Designing an antibody Fv against a Cellulomonas helix-turn-helix protein

A glutamate on a helix, flanked by a tyrosine and a nearby glycine-valine-proline loop, marks this site on a helix-turn-helix domain-containing protein from Cellulomonas. All structures and binding changes here are computed, and none has been checked by experiment.

Target: MNHYASPAGGDKSPQPLISGLEPLLSIETLAEYVGVPVVTIYRWRTEGKGPCATRIGRHLKFALSDVQAWLGTVREAAPGVERAGE

Starting Fv: VH: QVQLVESGAEVKKPGSSVKVSCKASGGTFSSYSISWVRQAPGQGPEWMGGIILIINAPKYAPKFQGRVTITADDFAGTVYMELSSLRSEDTAMYYCAKRLKGRSGFAFGVWGKGTTVTVSS VL: QSVLTQPPSVSAAPGQKVTISCSGSSSNIGYYPVSWYQQLPGTAPKLLIYDDSERPSGIPDRFSGSKSGTSATLGITGLQTGDEADYYCGTRDRRFGGADVFGGGTKLTVL

The predicted pose of the binder on its target:
């Protein structure tokens, strides 16, 4: 069972616990999740694209909520554009 | 240091299902990316799917979509793979494997010893 | 046939050098990093090379990897009888949603 509670009839997305602490993904984990090479994520950042990141020290980290928000912005209703392959 | 141990060998009839477990030890289970890879006799490895444990995100190879389910039990430190509608072509060695942590590649750095699933009538 | 193409076998004498090729396409080797695995008889695969050319700790430098375009190559120098094994290349393929793909394998015989 998922540890996050989902209200009946509410948002289908997992809701984090009240603590406000959510896992931060490494760039490698993000690459695995979205299905692109790590170099592509670096290219996105150079181009002003991709999910928002949090710099903790010298490391880029990605909150799952930011990744999900970004995925919502690149979703397209019509066929033709492959987002993972750009 | 990280060790993966699959459950014991299974003999199944066509049309049934099999559920194989992979117990992980020697590190932080929730940080792992665990995949299932099978290998039929005399053939190369074939990726079936995997799960990114920190976000509980399973992913499946298109060939197995709809037949395979990968789940995890964080308390038990165990990942499961269930393959349904078994055919004789599913007879193979089944491995769980962990991706390298903190690497830029997608390579599998740790492998279990594997477990045989035999499908025969 | 496998998405990645490897020769079925190669052979060379002890102390010699051998290369094993892996041919793919722009959707796999041309897009993602390549890894190489050694499988000794009766054992699980073992990682030899990741990120095209990097060696994990414990892998001697007589094992090397390289990539050019849509092809990758595993090099093994100073061949030993203990190197007799099956060798597989692996990567991902964007046509299958980023699924992992492997070559069919190359059997190395040390004569």
């Amino acid at each position: 069972m998922n540890h996050y509670a989902s209200p009946a009839g509410g948002d289908k997305s997992p809701q984090p616990l009240i603590s406000g602490l959510e896992p931060l993904l490494s760039i490698e984990t993000l690459a695995e999740y979205v299905g692109v090479p790590v170099v592509t994520i670096y290219r996105w950042r150079t181009e002003g694209k991709g999910p928002c990141a949090t710099r903790i020290g010298r490391h880029l980290k990605f909150a799952l909520s930011d990744v999900q928000a970004w995925l919502g912005t690149v979703r397209e209703a019509a066929p033709g554009v492959e987002r993972a392959g750009e | 240091q990280v060790q993966l141990v699959e459950s014991g060998a299974e003999v199944k009839k066509p049309g049934s299902s099999v559920k194989v477990s992979c117990k992980a030890s020697g590190g932080t289970f929730s940080s792992y990316s665990i995949s299932w890879v099978r290998q039929a006799p005399g053939q190369g490895p074939e990726w079936m799917g995997g799960i990114i444990l920190i976000i509980n995100a399973p992913k499946y190879a298109p060939k197995f979509q709809g037949r395979v389910t990968i789940t995890a039990d964080d308390f038990a430190g165990t990942v499961y793979m269930e393959l349904s509608s078994l055919r004789s072509e599913d007879t193979a060695m089944y491995y769980c494997a962990k991706r390298l942590k903190g690497r830029s590649g997608f390579a599998f750095g740790v492998w279990g010893k594997g477990t045989t699933v035999t499908v025969s009538s | 046939q496998s998405v990645l193409t490897q020769p079925p076998s190669v052979s060379a004498a002890p102390g010699q050098k051998v290369t094993i090729s892996c041919s793919g396409s722009s959707s796999n080797i041309g897009y993602y990093p390549v890894s190489w695995y050694q499988q000794l008889p009766g054992t699980a695969p073992k990682l030899l090379i990741y990120d095209d050319s990097e060696r994990p700790s414990g892998i001697p430098d007589r094992f090397s990897g390289s990539k050019s375009g849509t092809s990758a190559t595993l090099g093994i120098t100073g061949l030993q009888t203990g190197d007799e094994a099956d060798y597989y290349c692996g990567t991902r393929d964007r046509r299958f949603g980023g699924a992992d793909v492997f070559g069919g394998g190359t059997k190395l015989t040390v004569l």

Numbering is sequential along each chain. H: and L: mark the binder's heavy and light chains, and target residues have no prefix.

Initially, H:R99 forms a salt bridge with E32, and H:S33 hydrogen-bonds to it. CDR-H2 covers P23, L25, Y33 and L64, while CDR-L1 lies against G35, V36 and P37.

1. Q: H:G102S and H:R103K change two CDR-H3 residues that graze E28. This design and its parent, the starting Fv, are predicted to bind about equally: true or false? A: True, so the parent stays. Both new residues still graze E28, and H:K103 brushes V38 in a shifted pose. Such marginal contacts probably contribute little.

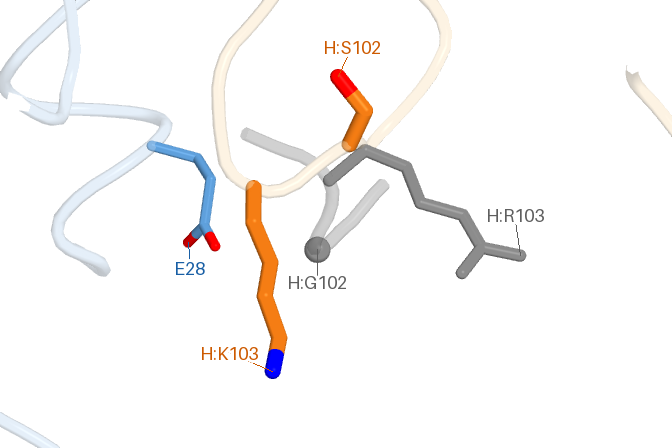
H:G102S and H:R103K near E28, with old side chains gray, new ones orange and target residues blue. Each close-up shows one of several predicted models, with close polar atoms joined by dashes; some don't hold up in repeat predictions, and the text doesn't count them.

2. Q: H:F106Y alters a CDR-H3 ring resting on A31 and P37, and L:R94S a CDR-L3 residue with no lasting contact. Would you say this is a predicted improvement? A: No, it is roughly equal, and the parent stays. H:Y106 hydrogen-bonds to the V36 backbone, and L:Y31 to T40. The new bonds may merely offset lost packing.

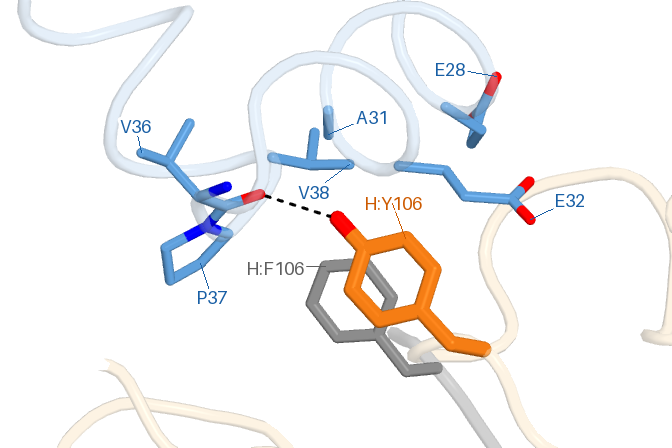
H:F106Y with A31, E32, V36 and P37.

3. Q: H:G102N replaces the glycine grazing E28, and L:Y31V a CDR-L1 tyrosine lying against P37. Do they weaken or strengthen predicted binding? A: They weaken it and are dropped. No reliable pose emerges, so contacts cannot explain the result.

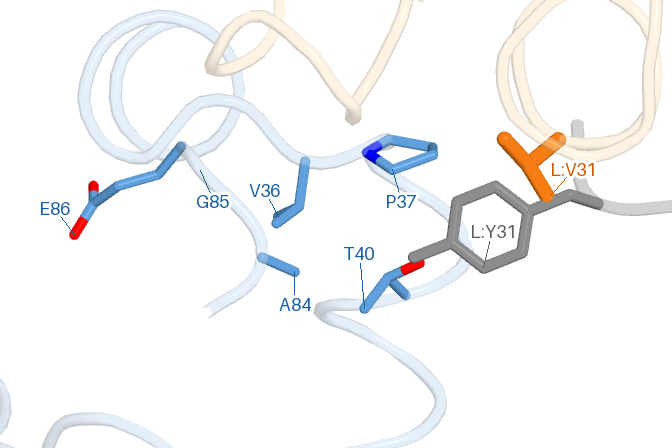
L:Y31V with V36, P37 and T40.

4. Q: H:F106N replaces the ring on A31 and P37, while L:R94Y changes a residue without stable contacts. Design and parent bind about equally in the model: true or false? A: False; predicted binding is worse, and the parent stays. Neither new residue holds the target. The binder moves, and H:I54 leaves P23, although L:Y31 bonds to T40. A small polar amide may be a poor substitute for the ring's nonpolar surface.

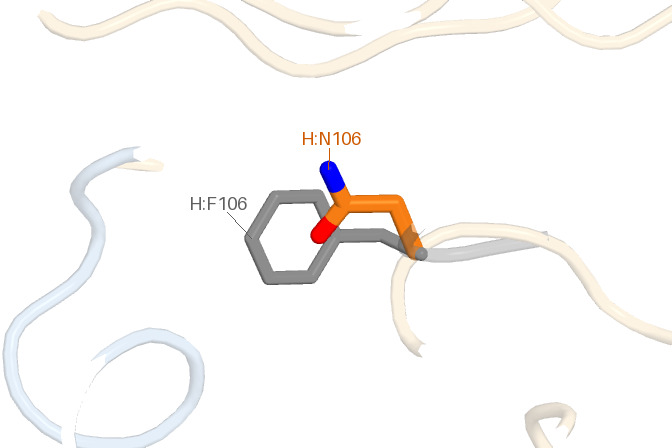
H:F106N, with the old binder laid onto the new pose and no target residue close enough to draw.

5. Q: H:S31D changes a CDR-H1 residue without lasting contacts. L:Y32F removes the hydroxyl from a tyrosine that covers G35, V36 and P37 and hydrogen-bonds to the G35 backbone. Is an improvement predicted? A: Yes, and this design becomes the parent. L:F32 keeps the packing without the bond, which suggests that the hydroxyl is dispensable. H:D31 finds no stable partner, so the contacts leave the gain unexplained.

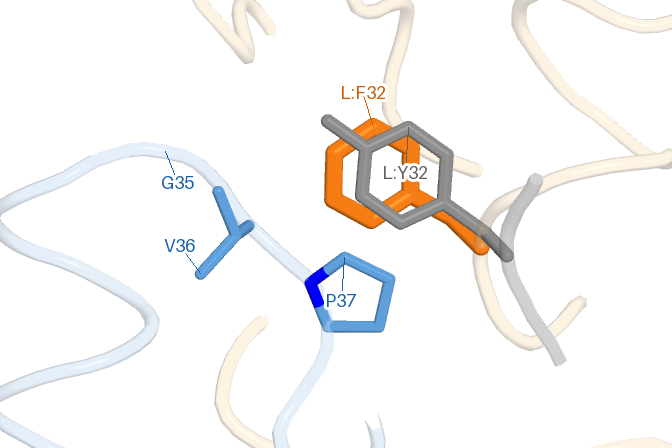
L:Y32F with G35, V36 and P37.

6. Q: H:N56A changes a CDR-H2 residue with no firm contact, and H:R99S replaces the CDR-H3 arginine paired with E32. Does computed binding weaken or strengthen? A: It weakens greatly, and neither swap is kept. H:S99 only skims E32. In the altered pose, L:R92 trades its hydrogen bond to the E32 backbone for a salt bridge, which apparently cannot replace the one lost.

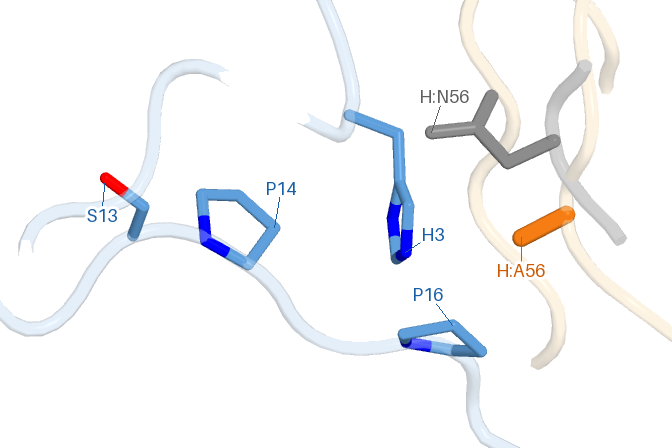
H:N56A with S13, P14 and P16.

7. Q: H:S30R lengthens a CDR-H1 residue lacking stable contacts, and H:R103K changes one grazing E28. Predicted binding stays about the same: true or false? A: False; it is predicted to improve, giving a new parent. The pose adjusts, H:R30 brushes L17, and H:K103 still grazes E28. Arginine's reach may help, but these faint contacts explain little.

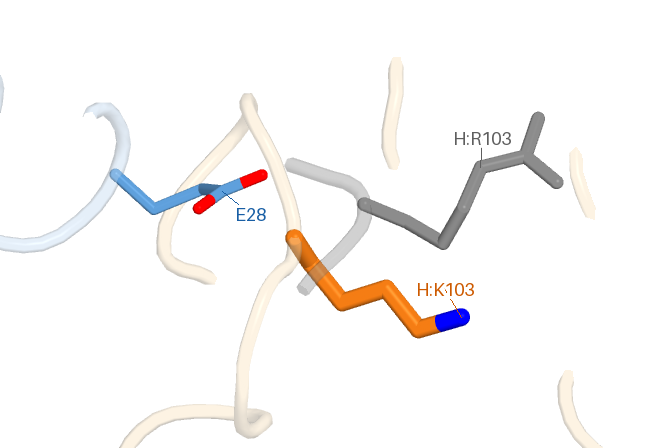
H:R103K near E28.

8. Q: H:P58Y replaces a CDR-H2 proline touching P7, and L:Y31G removes the ring against P37. Would you expect an improvement on the parent? A: No, the prediction is a large step backward, and both are dropped. As the binder shifts, H:Y58 meets A5, L:G31 scarcely reaches P37, and L:F32 loses G35. Glycine plausibly leaves this target loop poorly covered, though the proline swap may also cost.

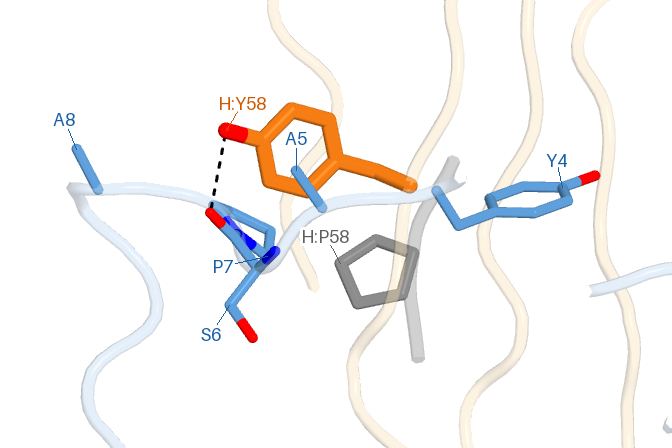
H:P58Y with Y4, A5, S6 and P7.

9. Q: H:I55K changes a CDR-H2 residue nestled among L25, Y33 and L64. L:R92E changes a CDR-L3 residue bonded to the E32 backbone. Do they weaken or strengthen modelled binding? A: They weaken it sharply, so the parent stays. There is no dependable pose to inspect. Burying lysine in a hydrophobic patch and bringing glutamate near E32 could each be costly.

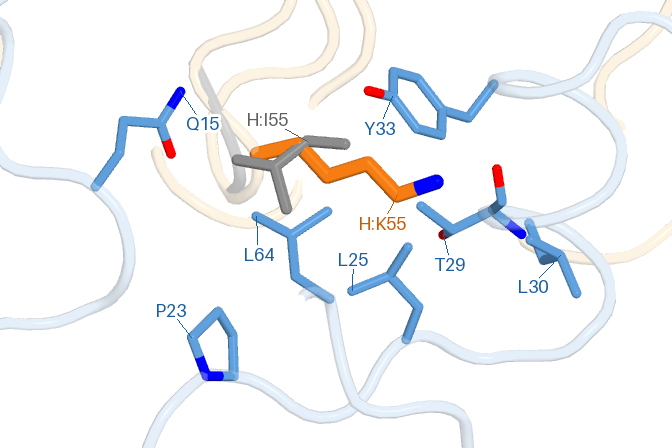
H:I55K laid onto the earlier design's pose, with P23, L25, Y33 and L64.

10. Q: L:R94E and L:D100F change CDR-L3 residues with no lasting hold on the target. Design and parent are predicted to bind about equally: true or false? A: False; the design is predicted to bind better and becomes the parent. Neither new residue engages the target. However, H:R99 now lies against E28 and bonds to its backbone, L:Y31 bonds to T40, and H:F106 leaves A31. The benefit may be indirect, through how the loops settle.

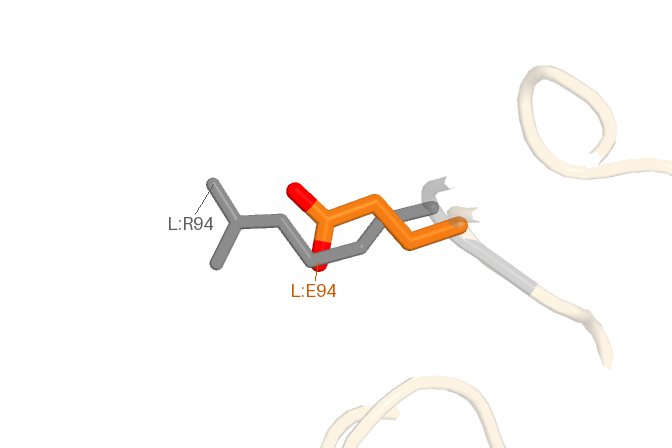
L:R94E, with no target residue close enough to draw.

11. Q: H:R30D replaces an arginine now skimming I18 and P23, and H:R99E the one holding E28 and E32. Is this predicted to improve on the parent? A: No, it is a major setback and is discarded. The pose moves, H:D30 has no stable contact, and H:E99 sits close to E32. Repulsion in place of a salt bridge is a likely contributor.

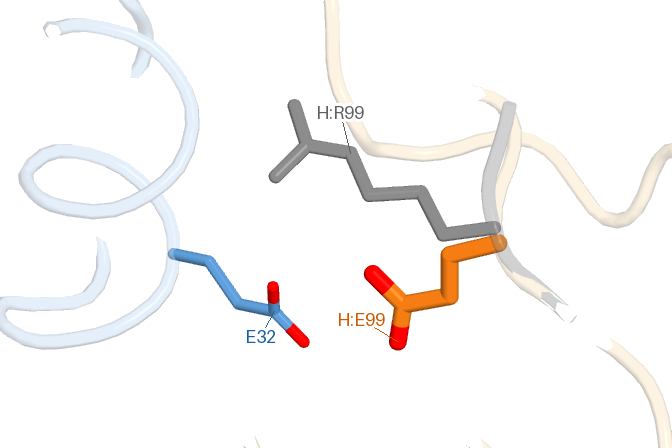
H:R99E near E32, with the old binder laid onto the new pose.

12. Q: L:Y31L replaces the ring touching P37 and bonded to T40, and L:F32P the ring spanning G35, V36 and P37. Does predicted binding weaken or strengthen? A: It weakens, and the parent stays. L:L31 meets P37 and V39 without the T40 bond, while L:P32 retains only P37. The shifted pose lets H:K59 bond to the Y33 backbone and L:E94 reach P37, but broad rings seem to suit this loop better.

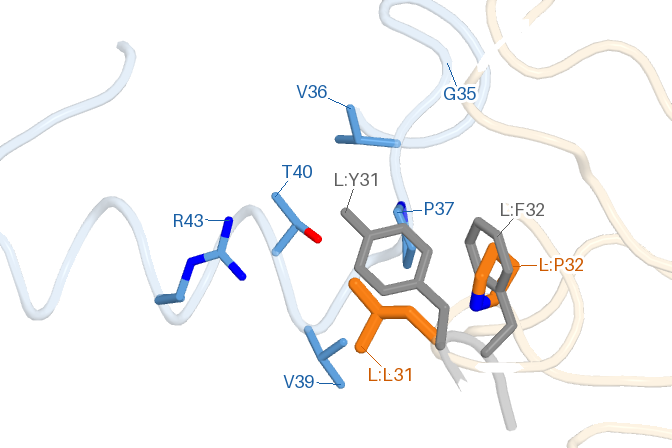
L:Y31L and L:F32P with G35, V36, P37, V39 and T40.

13. Q: H:R30S shortens the arginine skimming I18 and P23, and H:G102S replaces the glycine grazing E28. Computed binding is about unchanged: true or false? A: False; it is predicted to worsen, and neither swap is kept. The binder shifts, with H:S30 out of steady contact and H:S102 still grazing E28. Together with designs 1 and 7, this hints that H:R30 helps, although it is never changed alone.

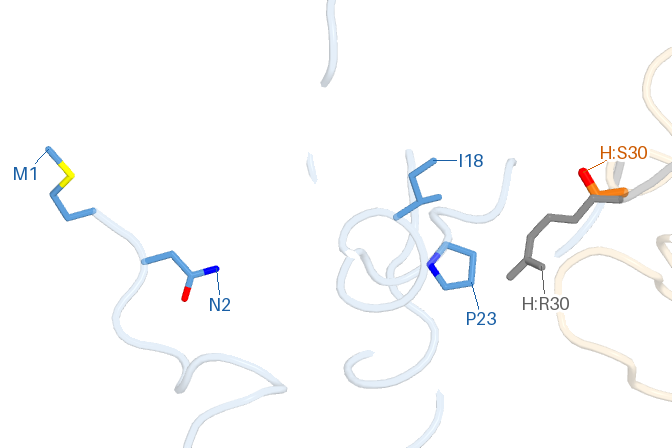
H:R30S with I18 and P23.

14. Q: In CDR-H3, H:F106L replaces a ring now resting on E32, and H:A107L enlarges a residue without firm contacts. Would you expect an improvement? A: Yes, one is predicted, and both swaps are kept. H:L106 stays against E32, while H:L107 finds no target partner. In the new pose, H:R99 exchanges packing against E28 and E32 for packing and a hydrogen bond with T29, keeping its salt bridge. H:K101 meets E28, and H:S104 leaves V38. The leucines may help by reseating the loop.

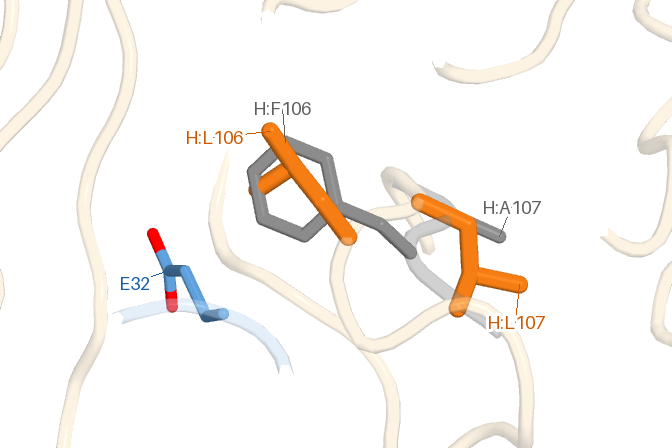
H:F106L and H:A107L with E32, the old binder laid onto the new pose.

15. Q: H:S33Q replaces the CDR-H1 serine bonded to E32. L:R92Q replaces an arginine that lies against E32 and G35 and bonds to the A31 and E32 backbones. Do they weaken or strengthen predicted binding? A: They weaken it greatly, and the parent stays. H:Q33 touches E32 without bonding, and L:Q92 disengages. The pose changes: H:I52 loses T29, H:I55 loses P23, and H:R99 loses its T29 bond, though H:K59 bonds to the E32 backbone. Glutamine may be too long at one position and too short at the other.

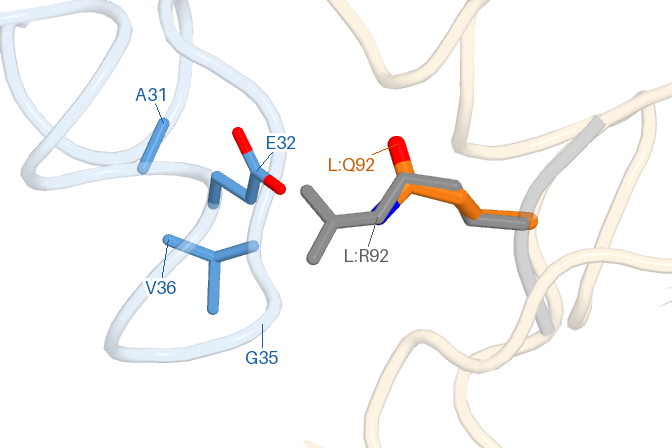
L:R92Q with A31, E32, G35 and V36.

The best overall is design 14, predicted to bind far better than the start, with a confidently modelled interface. It carries H:S30R, H:S31D, H:R103K, H:F106L, H:A107L, L:Y32F, L:R94E and L:D100F.

Final Fv: VH: QVQLVESGAEVKKPGSSVKVSCKASGGTFRDYSISWVRQAPGQGPEWMGGIILIINAPKYAPKFQGRVTITADDFAGTVYMELSSLRSEDTAMYYCAKRLKGKSGLLFGVWGKGTTVTVSS VL: QSVLTQPPSVSAAPGQKVTISCSGSSSNIGYFPVSWYQQLPGTAPKLLIYDDSERPSGIPDRFSGSKSGTSATLGITGLQTGDEADYYCGTRDERFGGAFVFGGGTKLTVL

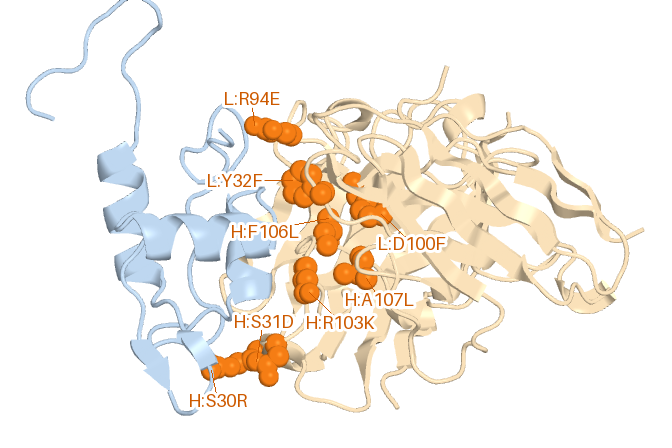
The whole final complex, with the target pale blue, the binder pale orange and side chains that differ from the start as orange spheres.

Because the swaps come in pairs, what this target wants at each position is an inference. Around E32, the predictions favor positive charge and hydrogen-bond donors: H:R99 for the salt bridge, a small hydroxyl at H:S33, and L:R92 for the backbone. A sizeable nonpolar residue such as H:L106 fits alongside.

On one flank, they favor hydrophobic H:I52, H:I54 and H:I55 over the patch formed by P23, L25, Y33 and L64, with the long H:R30 reaching I18. On the other, they favor aromatic rings along G35, V36 and P37. L:F32 needs no hydroxyl there, while L:Y31 also bonds to T40.

The predictions disfavor acidic residues close to E32, a charge in the hydrophobic patch, a small polar residue at H:106, and loss of the CDR-L1 rings.